Interviewer: What is the target?

Designer: It is the type IV pilus assembly protein PilZ from Gallaecimonas, possibly just one domain of it. The site is a surface of beta strands and neighbouring loops, and the binder is a nanobody.

Interviewer: Here is the target sequence: MVERSRFIQFVGNTPVRLCKGERCWDFSLLDLSLQGAVIGGALPSELLIGDHATLSLRLPEGDAFILMHTQIRFLQEGRLGVECLSICPDSSGHLKRMAALYLGSTNWLYRDCFTLWEDQW

And here is the starting nanobody: EVQLVESGGGQVETGGSLRLSCQASGSTSSISLSAWFRQRPGKEREFVATIYASDNSPTYGSSVKGRFTISRDNAKSTVYLQMNSLKPEDTAVYYCYAATDPGHSWGQGTQVTVSS

Predicted structure:
């Protein structure tokens, strides 16, 4: 039996890389869905809301390499929210398989992951 | 606007080697990472290898790690996949991929066939 909190604990703190052109920065994964991701770390001044960037990461179990073209939605206090514009089909298959394994369905992946993380201050 | 052209595919016997090439043209300075994917008969397209433009660091799928090597030649805007110790299971159409800002590009694919 797998609960949604176990999926978050499983993927949380996974190293991720965000690239804008030839420049890349490393972050920690805070949350992930098919709608996007929330990542944490020091916020480089080169990254701005509206920027396009490529998110990549290897999930800690198996050969799940996630590759996502994104647009930055928010930058707040060590948090960076990126909206998924497109995802490699192989990546979406891996993510759905992991969600089915840990949560018993893929429905949780379709949620808006930004609601808990986007600061309203 | 990046165009990708793969080459180097073909037929090889089990245990043999092939080297795939992917030449990029257009706005190649916008490429943040390059990758190879493959589609085996009757299966979904799967990840094979990536290489990041920032530091040339590679990542591999578990089924090819130790046998395949991805590399770049920046002067030629070309990414290579050296495939050693080939197995019949490596038979697939191999696709080059480049992540750009704001989009991505795929090549048309090149067939690799590994015979017994």
């Amino acid at each position: 039996m797998v609960e949604r909190s176990r999926f978050i604990q499983f993927v949380g703190n996974t190293p991720v890389r965000l690239c804008k052109g030839e420049r890349c920065w490393d972050f920690s994964l805070l949350d992930l869905s098919l709608q996007g991701a929330v990542i944490g770390g020091a916020l480089p001044s080169e990254l701005l809301i509206g920027d396009h960037a490529t998110l990549s990461l290897r999930l800690p179990e198996g050969d799940a390499f996630i590759l996502m073209h994104t647009q930055i939605r928010f930058l707040q206090e060590g948090r960076l929210g990126v909206e998924c514009l497109s995802i490699c089909p192989d990546s979406s298959g891996h993510l759905k398989r992991m969600a089915a394994l840990y949560l018993g369905s893929t429905n949780w992946l379709y949620r808006d992951c930004f609601t808990l993380w986007e600061d309203q201050w | 606007e990046v165009q990708l052209v793969e080459s180097g595919g073909g037929q090889v016997e089990t245990g043999g080697s092939l080297r795939l090439s992917c030449q990029a043209s257009g706005s190649t300075s916008s490429i943040s990472l390059s990758a190879w994917f493959r589609q085996r008969p009757g299966k979904e397209r799967e990840f094979v290898a990536t290489i990041y433009a920032s530091d040339n660091s590679p990542t591999y799928g578990s089924s090819v790690k130790g046998r395949f090597t991805i590399s770049r030649d920046n002067a030629k805007s070309t990414v290579y996949l050296q495939m050693n110790s080939l197995k019949p299971e490596d038979t697939a159409v191999y696709y080059c991929y480049a992540a750009t800002d704001p989009g991505h590009s795929w090549g048309q694919g090149t067939q690799v066939t590994v015979s017994s």

How should we read the results?

Designer: The structures and every shift in binding are computed, and no measurement confirms them. Nanobody numbering is sequential, and each trial is compared with the current lead, the best design so far.

Interviewer: What does S32Y do, in CDR1?

Designer: Predicted affinity falls. S32 sits against target C19 and G21, and tyrosine may be too bulky there. The variant has no reliable pose, so that remains an inference.

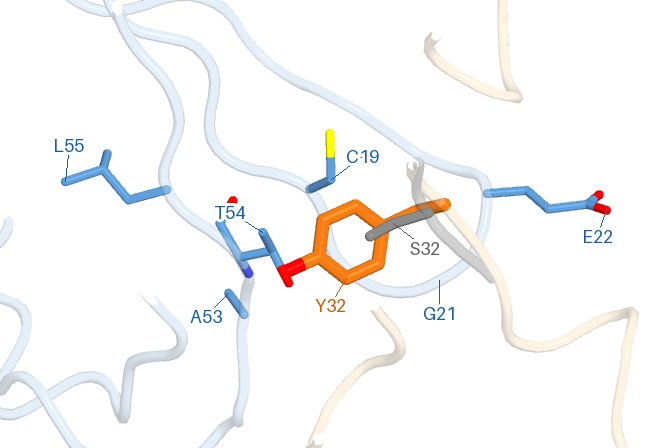
S32Y laid onto the earlier design's pose near target C19, G21 and E22, with the old side chain gray, the new one orange and target residues blue. These views use one predicted model apiece and draw its polar contacts as dashes; a bond that most other predictions lack is treated as absent in the text.

Interviewer: And Y52H/G103V, in CDR2 and CDR3?

Designer: The pair lowers predicted affinity. Y52 lies against target R17, C19 and S56 and hydrogen-bonds to S56, while G103 only grazes target H69. Histidine lacks tyrosine's reach, but the variant's placement is uncertain and neither mutation can be blamed alone.

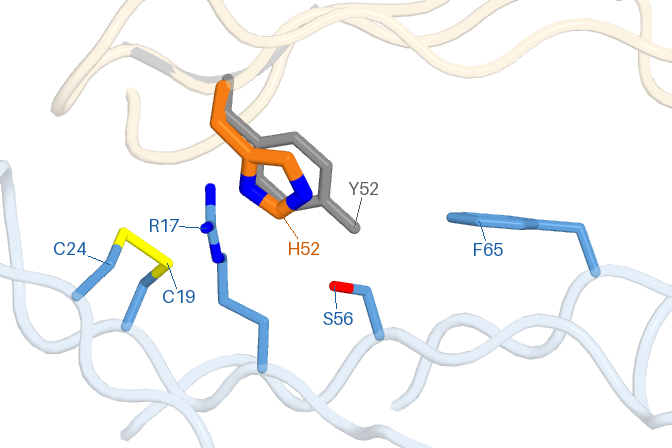
Y52H with target R17, C19, C24, S56 and F65.

Interviewer: What about S30G, in CDR1?

Designer: Predicted affinity rises, and this becomes the current lead. Serine and glycine both just brush target G21, so the contacts don't explain it. Glycine may let the loop settle more comfortably.

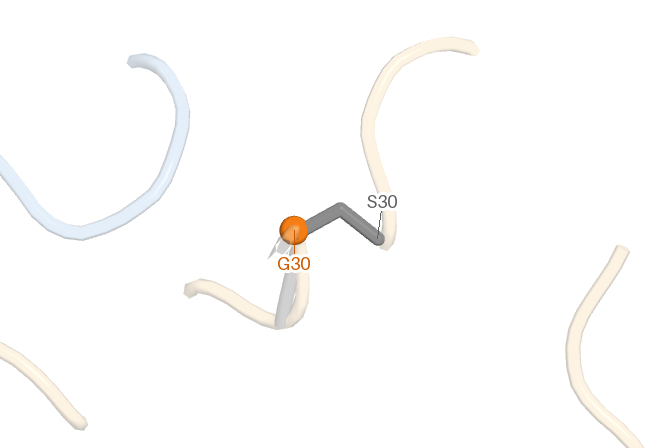
S30G, with no target residue close enough to be drawn.

Interviewer: How does L33Q fare, in the same loop?

Designer: Predicted affinity falls sharply. L33 makes a hydrophobic contact with target L67, and a polar amide probably suits that oily patch poorly. The variant cannot be placed with confidence.

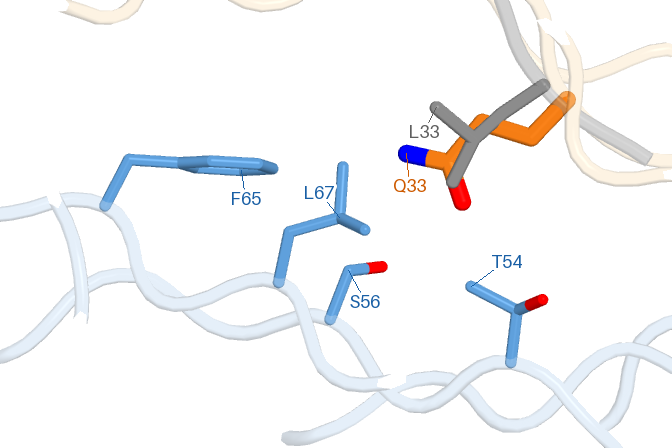
L33Q with target T54, S56, F65 and L67.

Interviewer: What happens with D101M, in CDR3?

Designer: Predicted affinity holds about level, so the current lead stays. Aspartate touches target H52, and methionine extends to A53 and H69 too. Binder G103 and H104 gain contacts with H69, and H104 hydrogen-bonds to target S86. However, A99 leaves target T54 and P102 loses its backbone bond to H69, so the changes may cancel.

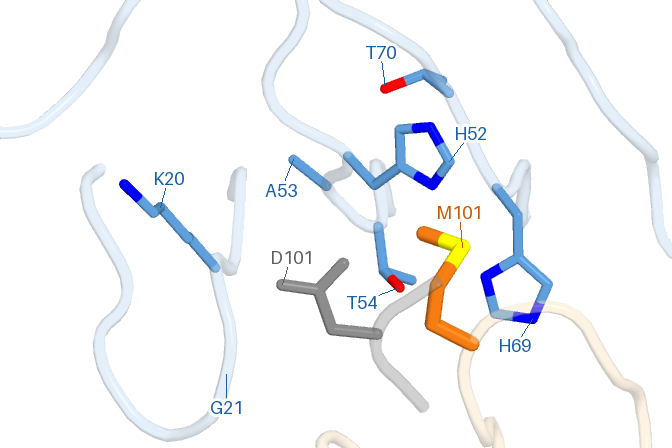
D101M with target K20, G21, H52, A53 and H69.

Interviewer: And S32R/P102I?

Designer: There is a large fall in predicted affinity, with no dependable pose. In the current lead, S32 rests on target C19, while P102 meets target H52 and bonds to H69 through its backbone. Arginine may crowd position 32, as tyrosine might, but isoleucine could also contribute.

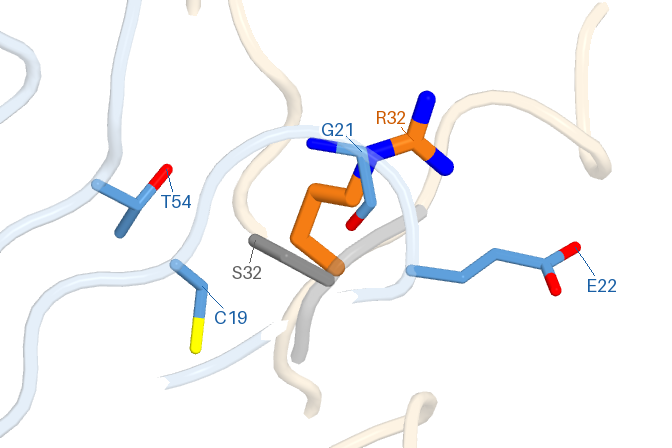
S32R with target C19, G21, E22 and T54.

Interviewer: What does P102R do?

Designer: Predicted affinity rises substantially, and the mutation is carried forward. Arginine gives up proline's contacts and only skims target H69. The gains lie elsewhere: binder L33 reaches target F65, T59 meets target R58, and D101 hydrogen-bonds to the backbone of target G21. Replacing a rigid proline with a flexible, water-friendly residue may let CDR3 seat differently.

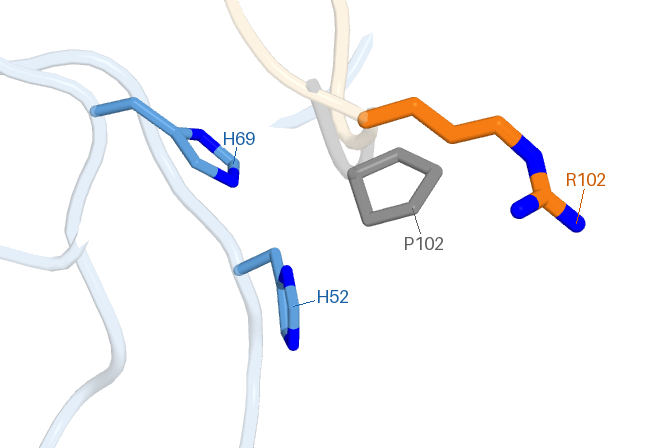
P102R with target H52 and H69.

Interviewer: What about H104S, further along CDR3?

Designer: Predicted affinity falls. Histidine hydrogen-bonds to target S86 and lies against C88, whereas serine, probably too short, holds no lasting contact. Binder T100 gains a backbone bond to target T54 and D101 meets target K20, but T59 loses target R58.

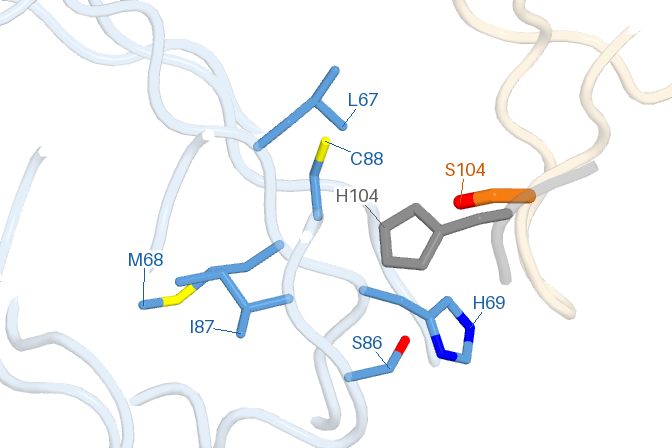
H104S with target L67, M68, H69, S86 and C88.

Interviewer: And T100V?

Designer: It brings predicted affinity down. Both residues only graze target T54 and H69. Binder R102 gains contact and a hydrogen bond with target H52, while D101 loses its backbone bond there. Valine is similar in shape to threonine, so the missing hydroxyl may matter to the loop's conformation.

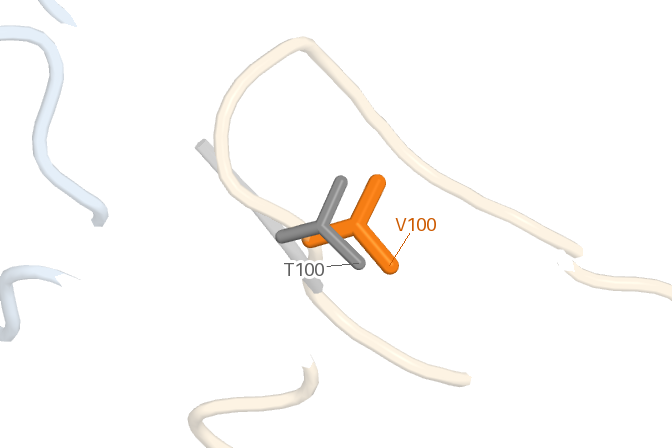
T100V, with no target residue near enough to be drawn.

Interviewer: How does G103N turn out?

Designer: Predicted affinity falls. Where glycine brushes target H69, asparagine forms a backbone hydrogen bond. Binder T100 adds backbone bonds to target T54 and H69, and D101 reaches target K20. Yet A99 leaves T54, T59 leaves target R58, and D101 loses its backbone bond to target H52. A side chain here seems to push the loop into a less favorable arrangement.

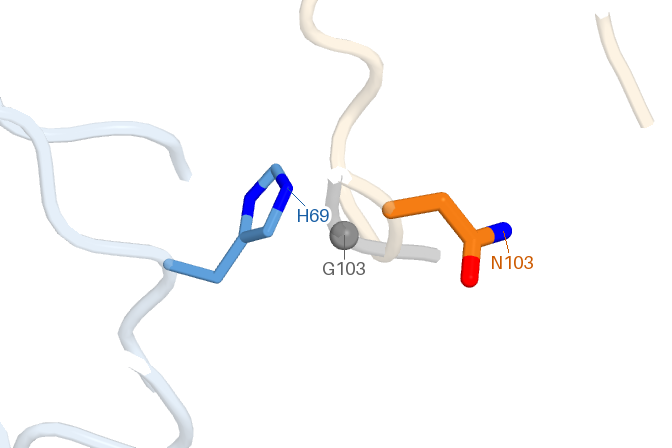
G103N with target H69.

Interviewer: What about S54A, in CDR2?

Designer: Predicted affinity is essentially unchanged, and serine stays. Either residue rests against target C24, which suggests the hydroxyl contributes little.

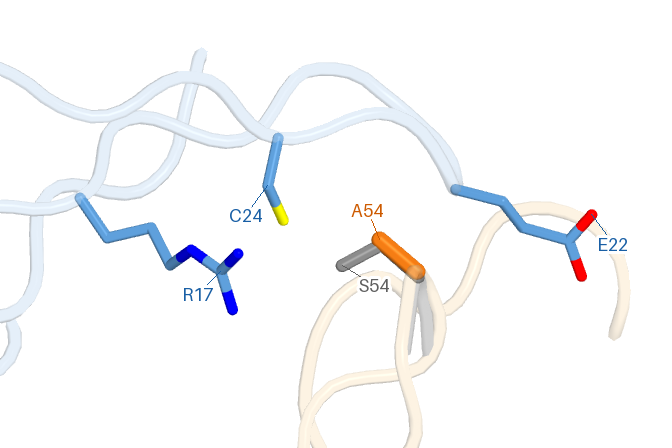
S54A with target R17, E22 and C24.

Interviewer: And S29G/T59D, in CDR1 and CDR2?

Designer: Together they raise predicted affinity and give a new current lead. Position 29 remains at the fringe of target E22. T59 touches target R58 and F65, whereas aspartate forms a salt bridge with R58. Binder S54 also gains target R23, and L33 loses F65. The charge pairing is a plausible cause, but neither mutation is tested alone.

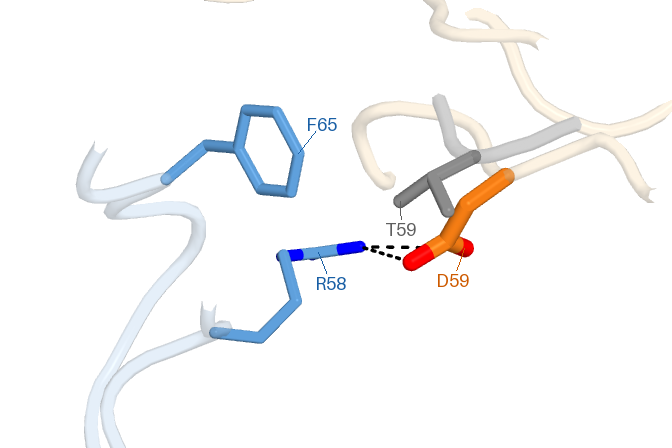
T59D with target R58 and F65.

Interviewer: What does G103L do?

Designer: Predicted affinity falls. Leucine, like asparagine, bonds to target H69 through its backbone. Binder T100 gains the same backbone bonds, and R45 forms a salt bridge with target D90. Again A99 loses target T54 and D101 its bond to target H52, and H104 also leaves target M68. Since polar and hydrophobic replacements act alike, the loop probably benefits from glycine's small size or flexibility.

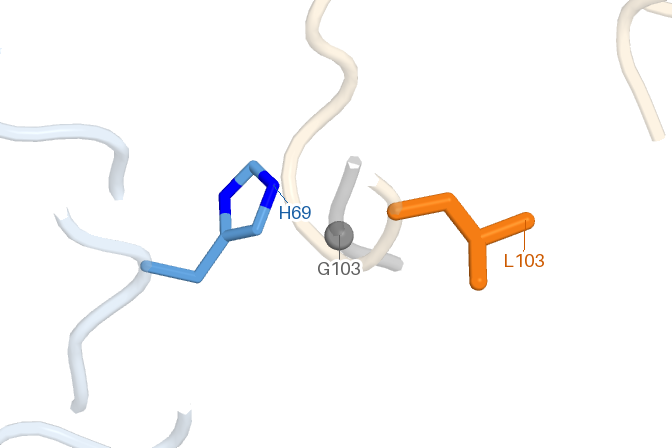
G103L with target H69.

Interviewer: And S54N?

Designer: Predicted affinity hardly moves, so it is not kept. Asparagine retains serine's contact with target C24 but loses R23, which apparently matters little.

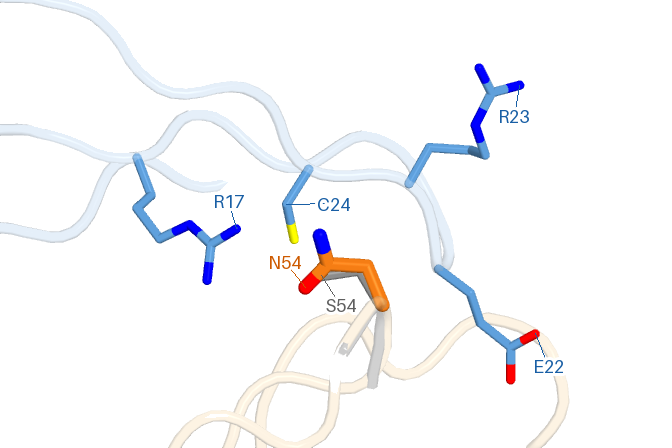
S54N with target R17, E22, R23 and C24.

Interviewer: What comes of G30N/T50I?

Designer: Predicted affinity stays about the same, as does the current lead. Position 30 still skims target G21, and isoleucine, like threonine, sits against target F65. Binder R45 pairs with target D90 and D59 touches F65, while F47 loses target R58 and D101 its backbone bond to target H69. The mutations could each be neutral or could offset one another.

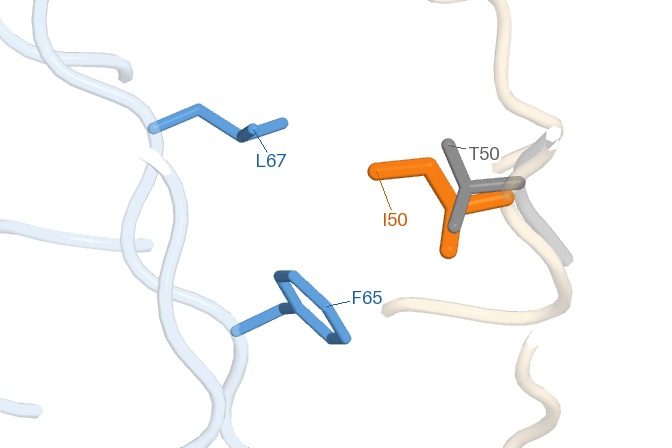
T50I with target F65 and L67.

Interviewer: How about S54V/G103P?

Designer: This combination lowers predicted affinity. Valine keeps target C24 but loses R23, and proline only lightly touches target H69 and S86. Binder H104 leaves target L67 and M68, and F47 leaves target R58. Earlier trials make the stiff proline the likelier cause, though this one cannot separate them.

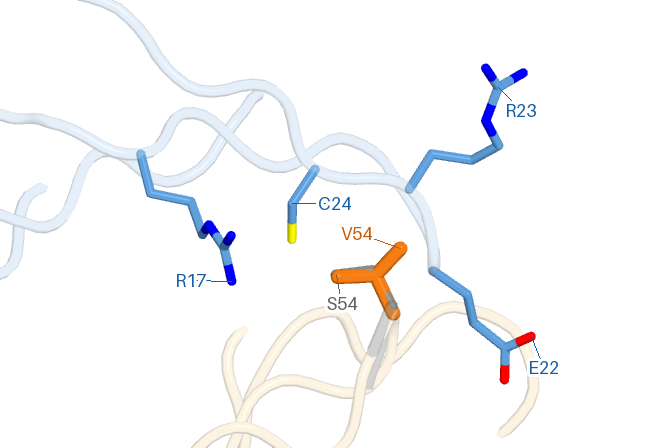
S54V with target R17, E22, R23 and C24.

Interviewer: And Y52A?

Designer: Predicted affinity falls steeply. Tyrosine covers target R17, C19 and S56 and hydrogen-bonds to S56, while alanine makes only glancing contact with R17 and C24. Binder F47 loses target R58 as well. The ring and its hydroxyl appear to anchor CDR2, which also fits the Y52H/G103V result.

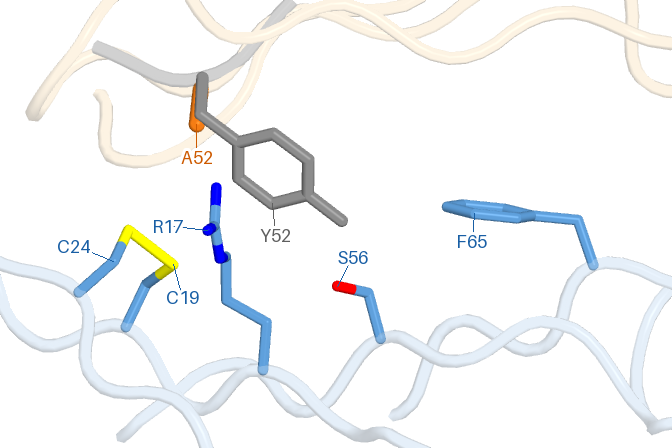
Y52A with target R17, C19, C24, S56 and F65.

Interviewer: Which design comes out best overall?

Designer: The one carrying S29G/S30G/T59D/P102R. Its predicted affinity is far above the starting design's, and its modelled interface is confident.

Its sequence is: EVQLVESGGGQVETGGSLRLSCQASGSTGGISLSAWFRQRPGKEREFVATIYASDNSPDYGSSVKGRFTISRDNAKSTVYLQMNSLKPEDTAVYYCYAATDRGHSWGQGTQVTVSS

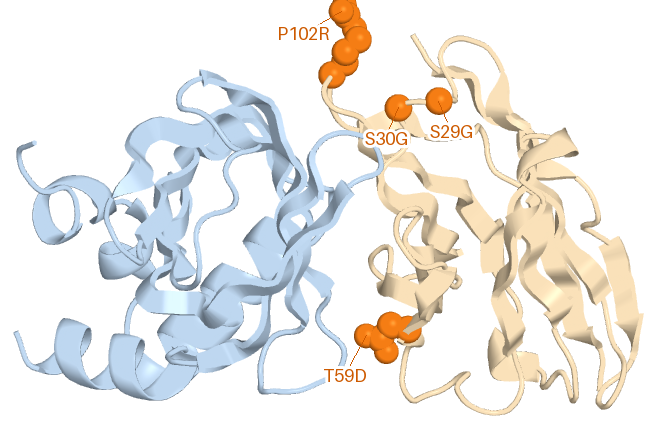
The whole final complex, with the target pale blue, the binder pale orange and the side chains that differ from the start as orange spheres.

Interviewer: What does this target want from a binder?

Designer: The predictions favor tyrosine at binder position 52 against target R17, C19 and S56, leucine at 33 against target L67, and histidine at 104 reaching target S86 and C88. Acidic side chains appear to suit the target's arginines, with binder D55 pairing with R17 and D59 with R58, though neither is tested alone. Binder F37, F47, Y97 and W106 add aromatic cover over target F65, L67 and C88, but are never varied.

Loop shape seems to matter too. The predictions favor arginine over proline at binder position 102, threonine at 100, glycine at 103 and glycine over serine at 30, although these residues have little direct contact with the target. Position 54 tolerates alanine or asparagine. They argue against bulk at 32, a polar residue at 33, shorter side chains at 52 or 104, and adding a side chain at 103, even when it brings new hydrogen bonds.